The target was a DUF4352 domain-containing protein from Solirubrobacterales, or possibly one domain of it. Its site combined helical surface, neighbouring loops and a tryptophan on a strand.

Target sequence: MLRLPRLNRNRMLVLLAACSLVVSGCGNKVENRTLGETEGVYVTVADLKYQVQLSRILNPAEVEDQSYLIGLGPEVTPPAPDETWFAVFMRVSNPTGERLEPTSQFSIVDTQEIEFEPVPVDNPFAYRPEMLGVGAVYPDQDSIAGQGVIQGSMLLFKVKIASLQNRPLELKIESEVTPPGEAVVDLDV

The starting design was a helical minibinder of 64 residues: MTERQRELFAEWIIEQAEAALGGPITPERAEELLDYLFSGKSRQEDFYRSLPEDFKAIIEEADQ

Co-folded model of the target and the binder:
């Protein structure tokens, strides 16, 4: 009895020390990960860091969400009754010493492998890849998108409502520039 | 931007909102949306820059 509590305390001290060493020695290279298990995690594609700030359904009857839906491409139609507007807000960071262009290759895939491509839209919130300067962040902090509550640039999708039940939805991020890269982020929908 | 240019821009914005909704918006909703988008010159200028180039050309000719 008494030997066990003292042995347990010594094992607890060793365990705590081992846990401290594990915590101290668990320096993951999170800066280069290609799988994000949740929103808010940085993933690396072709040396740029991508972070999903938020994903959500848009309601075209609400004024804020109407502003996100201005400037749809000419062939874009409103959602059918089994579809909804869905937005992914993206932040991109360039930690390198080079000017680099963010990718435009995104898709959402559900667990049934149904795939959705971005809808063309052109407004101040929209994700519009341009050369990203050394140490810069997109969207620019001074832009409307950077000043917004979400602080991200919008990738717009039209998704099947049924696919929102086939979770997790994965955002695929791909780049074919040299070196090519890809990453996947599980959306918190 | 002239008053005429602003009117054309507002009409385009309402058309875009109705296209995304799939139907007409009420006059009250339209006024709310325009107030939201035109509440500052920076916001208005950002939306103007996002216009299709063909429509920008039409707006700029209306200033003549």
């Amino acid at each position: 009895m008494l030997r066990l509590p003292r042995l347990n305390r010594n094992r607890m001290l060793v365990l705590l020390a081992a846990c401290s060493l594990v915590v101290s020695g668990c320096g993951n290279k999170v800066e280069n990960r290609t799988l994000g298990e949740t929103e808010g995690v940085y993933v690396t594609v072709a040396d740029l860091k991508y972070q999903v700030q938020l994903s959500r359904i848009l309601n075209p009857a609400e004024v804020e969400d109407q502003s996100y839906l201005i400037g749809l491409g000419p062939e874009v139609t409103p959602p059918a009754p089994d579809e909804t507007w869905f937005a992914v807000f993206m932040r991109v960071s360039n930690p390198t010493g080079e000017r680099l262009e963010p990718t435009s290759q995104f898709s959402i895939v559900d667990t049934q492998e149904i795939e959705f491509e971005p809808v063309p839209v052109d407004n101040p919130f929209a994700y519009r890849p341009e050369m990203l300067g050394v140490g810069a962040v997109y969207p620019d902090q001074d832009s409307i998108a950077g000043q917004g509550v979400i602080q991200g640039s919008m990738l717009l999708f039209k998704v099947k409502i049924a696919s929102l039940q086939n979770r997790p939805l994965e955002l695929k991020i791909e780049s074919e520039v040299t070196p090519p890269g890809e990453a996947v982020v599980d959306l918190d929908v | 931007m002239t008053e005429r240019q602003r009117e054309l821009f507002a009409e385009w914005i309402i058309e875009q909102a109705e296209a995304a909704l799939g139907g007409p918006i009420t006059p009250e909703r339209a006024e709310e949306l325009l107030d939201y988008l035109f509440s500052g010159k920076s916001r208005q200028e950002d939306f103007y820059r996002s216009l299709p180039e063909d429509f920008k050309a039409i707006i700029e000719e209306a200033d003549q």

All the structures and binding outcomes here came from a model, and none was measured.

At the start, the binder's first helix lay against the target's Pro60, Leu69 and Ile70. Its second helix covered Val63, Gln66 and Ser67, and its third reached Asn123, Pro124, Phe125 and Ile144. Edited positions belong to the binder, and each variant was built on, and compared with, the best design so far.

With p.Ala17Ile, predicted affinity rose sharply. The alanine, in the first helix, had only grazed the target's Ile70, whereas isoleucine packed against Gln66, Leu69 and Ile70. The branched hydrocarbon probably filled space that a methyl group left empty, outweighing the loss of contact between the binder's Leu33 and Gln66. This edit was carried forward.

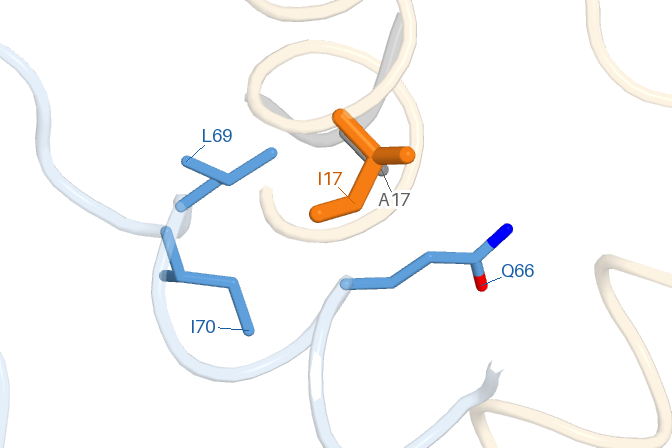
The edit p.Ala17Ile beside the target's Gln66, Leu69 and Ile70, with the old side chain gray, the new one orange and target residues blue. The close-ups each come from a single predicted structure, whose polar contacts are dashed; only those that persist from model to model count as bonds in the text.

The pair p.Ile13Leu + p.Phe47Leu ranked far worse. Leu13, in the first helix, gained packing on the target's Ile70. In the third helix, however, Phe47 had spanned Ile70, Pro124 and Phe125, and leucine reached only Pro124. The binder's Arg29 and Tyr36 also lost packing. Removing the broad ring was a plausible cause, though neither edit was tested alone.

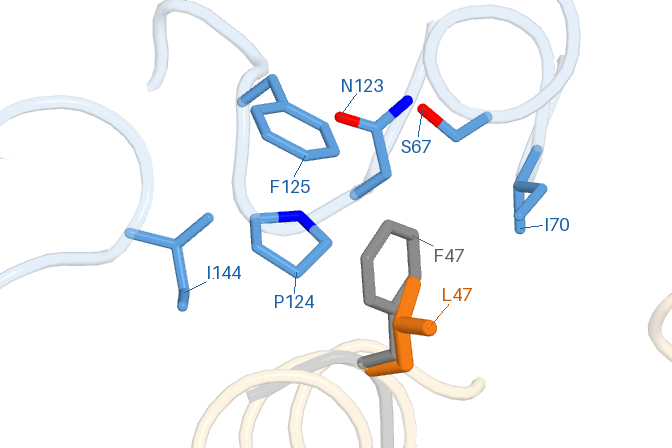
The edit p.Phe47Leu near the target's Ile70, Pro124 and Phe125.

The variant p.Ala20Ser was much less likely to bind, by the model. Ala20, in the first helix, had rested on the target's Leu69 and hydrogen-bonded through its backbone to Trp85. With serine, the binder could not be placed reliably. A hydroxyl may have been costly to bury in this snug, nonpolar spot.

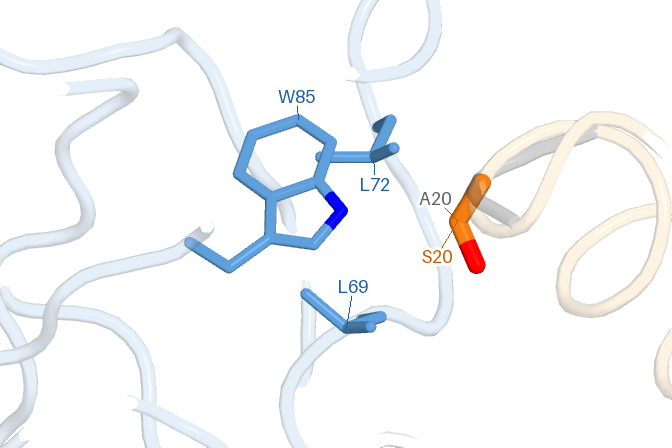
The edit p.Ala20Ser, overlaid on the earlier design's pose, with the target's Leu69, Leu72 and Trp85.

Predicted binding was essentially unchanged by p.Glu32Gln. In the second helix, glutamate had packed on the target's Val63; glutamine only brushed it, while the binder's Ala20 picked up Leu72. The negative charge seemed dispensable, and the edit was not kept.

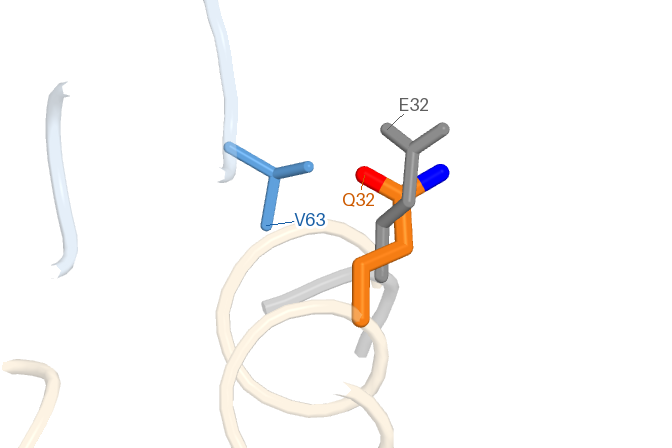
The edit p.Glu32Gln next to the target's Val63.

Combining p.Ala20Ile + p.Arg29Pro gave a poorer predicted binder. Ile20 touched the target's Pro60, Leu69 and Ile70 but lacked the backbone bond to Trp85. In the second helix, proline gave up arginine's hydrogen bond to the Ala61 backbone and most of its contact with Gln66. The binder's Ile17, Asp46 and Phe47 also lost some packing. Either edit could have contributed.

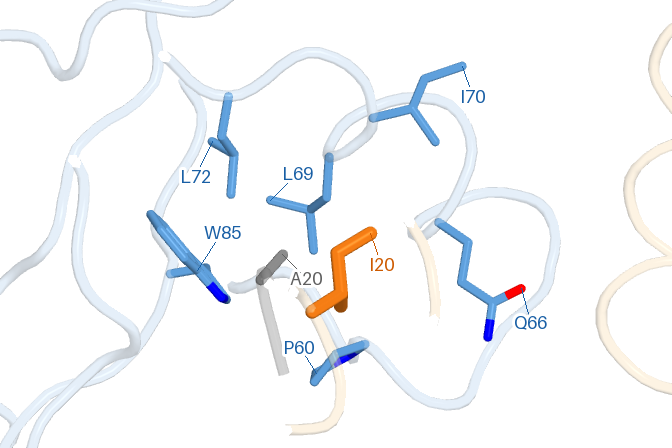
The edit p.Ala20Ile among the target's Pro60, Leu69, Ile70 and Trp85.

For p.Leu33Lys + p.Phe47Tyr, predicted affinity fell steeply. Leu33, in the second helix, had covered the target's Val63, and Phe47 had sat against Ile70, Pro124 and Phe125. The variant had no dependable pose. Both edits brought polar groups to greasy surfaces, which probably made burial costly, but their effects could not be separated.

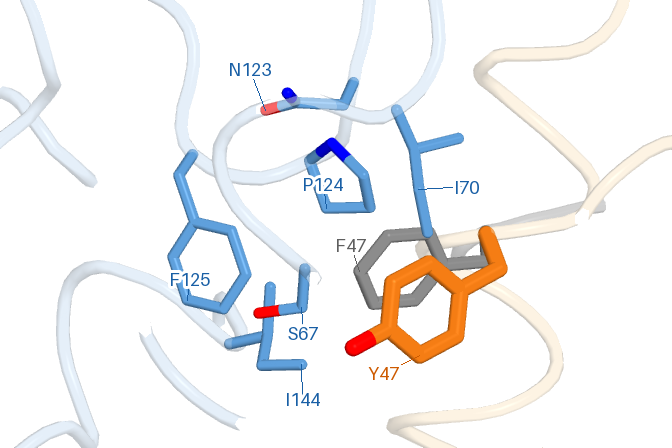
The edit p.Phe47Tyr, superimposed on the earlier design's pose, near the target's Ile70, Pro124 and Phe125.

The edit p.Glu32Asp ranked about level with the best design so far. The shorter acid hardly reached the target's Val63, and elsewhere small gains and losses came together. As with glutamine, loosening this contact seemed to matter little, so Glu32 stayed.

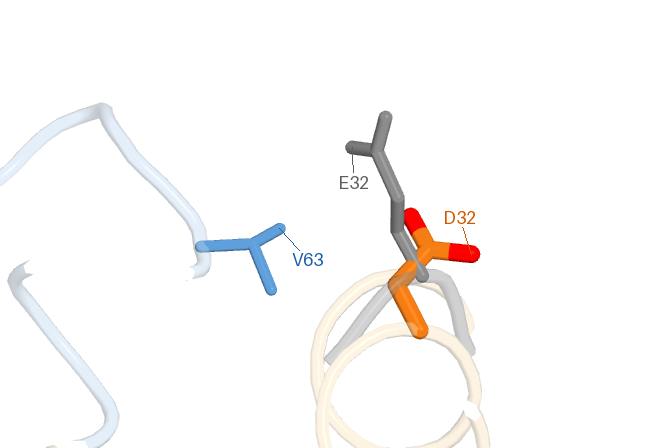
The edit p.Glu32Asp beside the target's Val63.

Predicted binding was greatly reduced by p.Leu21Pro. Leu21, in the first helix, had packed on the target's Pro60, and the variant found no convincing placement. Proline lacks both leucine's reach and a backbone amide hydrogen, so it may have spoiled the fit and disturbed the helix beside Ala20.

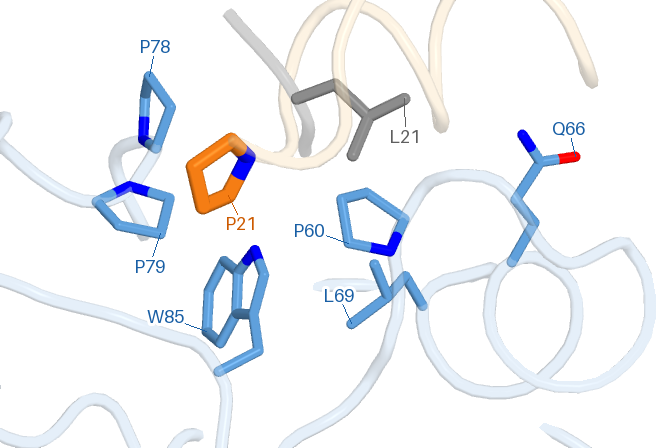
The edit p.Leu21Pro, laid onto the earlier design's pose, with the target's Pro60, Gln66, Leu69 and Trp85.

At the same position, p.Leu21Phe made a far poorer predicted binder. Leucine's contact with the target's Pro60 again gave way to an uncertain pose. Since phenylalanine is also hydrophobic, the position seemed to depend on leucine's particular size and shape.

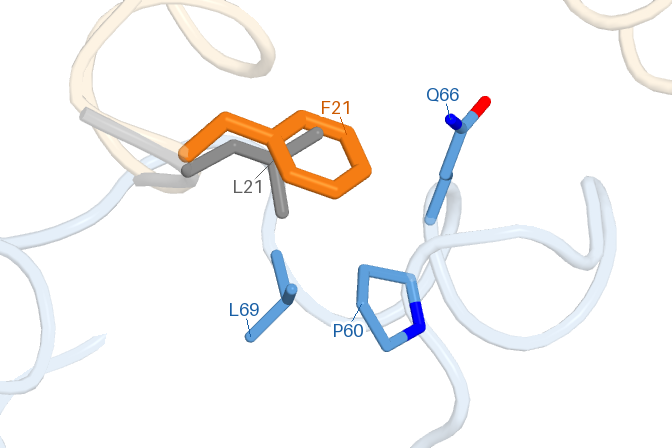
The edit p.Leu21Phe near the target's Pro60, Gln66 and Leu69.

With p.Ser42Lys, the binder was more likely to bind, by the model. Serine, in the third helix, had made no consistent target contact. Lysine hydrogen-bonded to the backbone of the target's Asp142 and packed on Ser143. Its long chain and donor tip apparently let it reach a loop that serine could not. This became the best design so far.

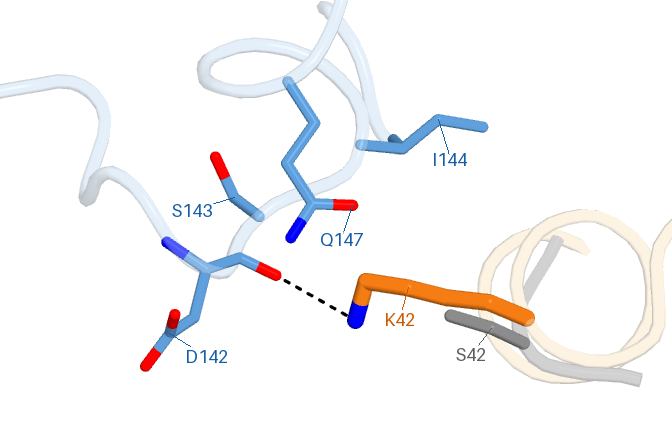
The edit p.Ser42Lys with the target's Asp142, Ser143, Ile144 and Gln147.

The variant p.Ala19Asn left predicted affinity much where it was. Both side chains, in the first helix, only skimmed the target's Pro78, suggesting an exposed position with room for an amide. Alanine was retained.

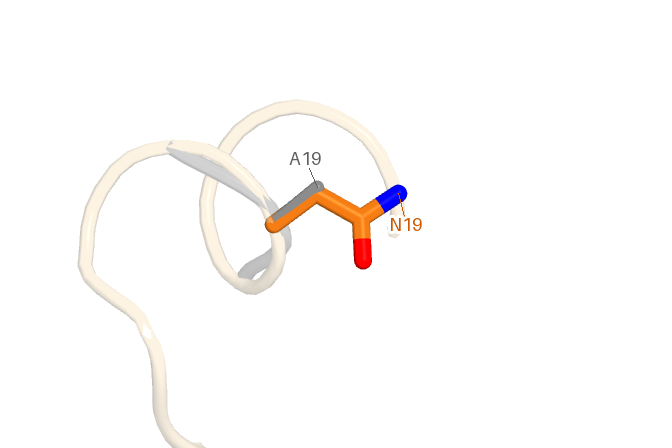
The edit p.Ala19Asn, with no target residue near enough to draw.

On its own, p.Ala20Ile ranked far worse. Isoleucine packed on the target's Leu69 and Leu72, but the backbone bond to Trp85 disappeared. The binder's Gln16 lost its hydrogen bond to the Gly71 backbone, and both Gln16 and Ile17 came off Ile70. The extra bulk probably pushed the first helix out of its seat.

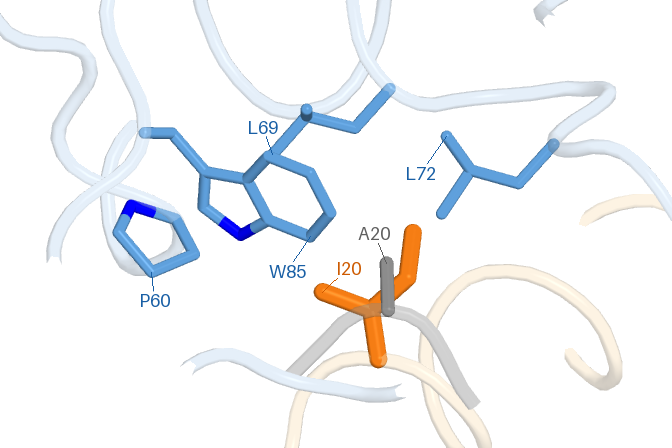
The edit p.Ala20Ile beside the target's Pro60, Leu69, Leu72 and Trp85.

Predicted binding improved with p.Gly40Asn. Neither residue, in the loop before the third helix, touched the target steadily, so contacts did not explain the result. Asparagine might have steadied the loop. The edit was kept.

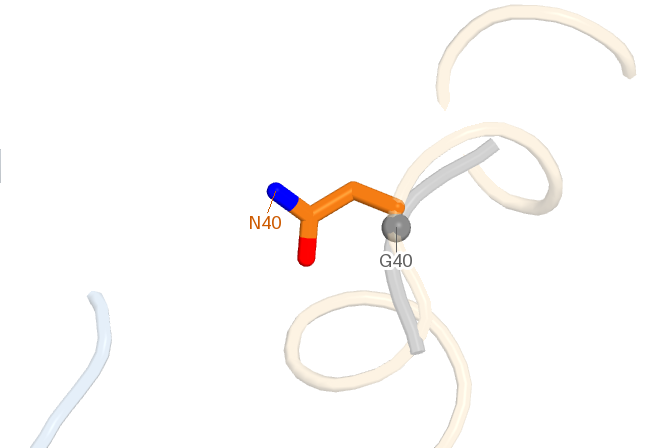
The edit p.Gly40Asn, with no target residue within drawing range.

The edit p.Ala20Tyr brought a large fall in predicted affinity. Where alanine had met the target's Leu69 and Trp85, tyrosine also reached Leu72, Pro78 and Pro79, and it made a hydrogen bond to Trp85. Yet alanine's backbone bond was gone, and the binder's Ile17 lost Leu69. Taken with serine and isoleucine, this suggested that a small, nonpolar side chain here mattered more than added contacts.

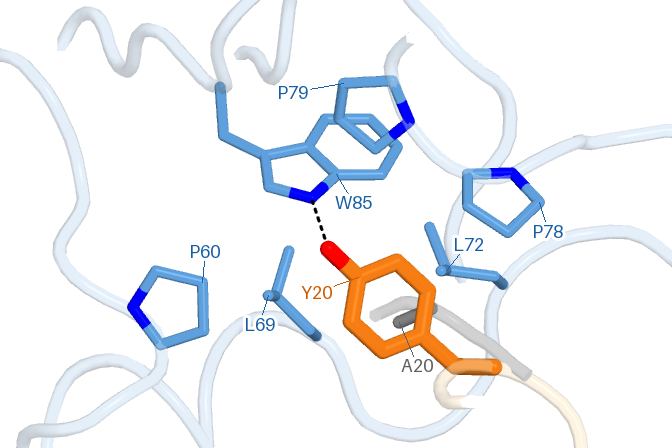
The edit p.Ala20Tyr among the target's Leu69, Leu72, Pro78, Pro79 and Trp85.

The model ranked p.Ala57Arg about the same as the best design so far. In the fourth helix, neither alanine nor arginine engaged the target consistently, so the added charge presumably had no partner there. It was not carried forward.

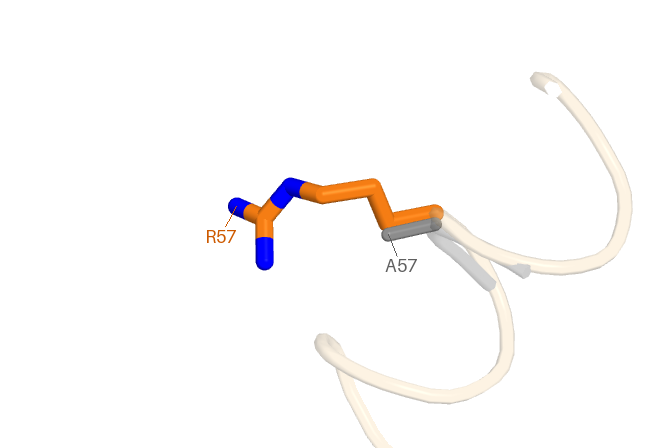
The edit p.Ala57Arg, with no target residue close enough to show.

Together, p.Asp46Glu + p.Leu51Ala yielded a better predicted binder. Asp46, in the third helix, had packed on the target's Pro124 and Ile144. The longer glutamate kept both, added Ser143 and hydrogen-bonded to the Ile144 backbone, while the binder's Phe47 gained Asn123. Position 51, in a loop, had no steady target contact before or after. Glutamate's reach offered the more visible explanation, but the edits were not tested apart, and both were kept.

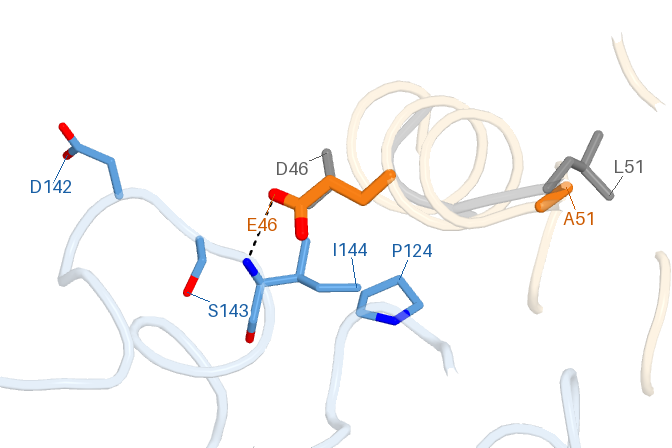
The edits p.Asp46Glu + p.Leu51Ala with the target's Pro124, Asp142, Ser143 and Ile144.

That variant was the best overall. It carried p.Ala17Ile + p.Gly40Asn + p.Ser42Lys + p.Asp46Glu + p.Leu51Ala, ranked far better than the start and had a confidently predicted interface.

Final sequence: MTERQRELFAEWIIEQIEAALGGPITPERAEELLDYLFSNKKRQEEFYRSAPEDFKAIIEEADQ

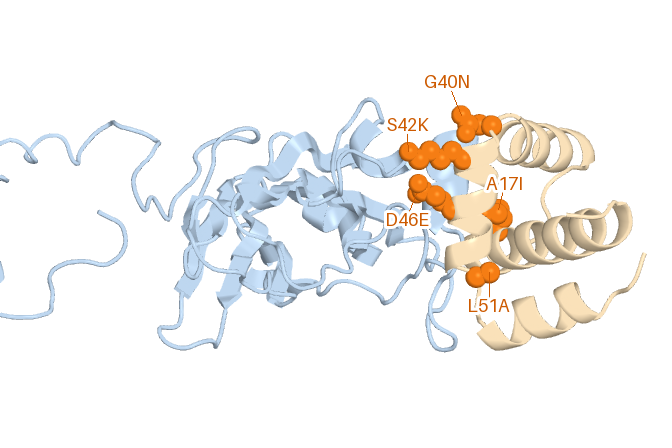
The whole final complex, with the target pale blue, the binder pale orange and side chains that differ from the start as orange spheres.

So what did this target want from a binder? The predictions favored a closely fitted first helix: a branched hydrophobe at 17 against the target's Gln66, Leu69 and Ile70, alanine at 20 with its backbone bonded to Trp85, and leucine at 21 on Pro60. They also favored keeping the binder's Arg29 by Ala61, Leu33 on Val63 and Phe47 across Ile70, Pro124 and Phe125, although these were changed only in pairs.

Along the target's Asp142 to Ile144, they favored long side chains that could hydrogen-bond to the backbone: lysine at 42 and, less certainly, glutamate at 46. Asparagine at 40 helped without touching the target, while binder positions 19, 32 and 57 tolerated the edits tried. What the predictions argued against was bulk or polarity at 20, proline or an aromatic ring at 21, and, more tentatively, polar groups at 33 and 47 or a smaller side chain at 47.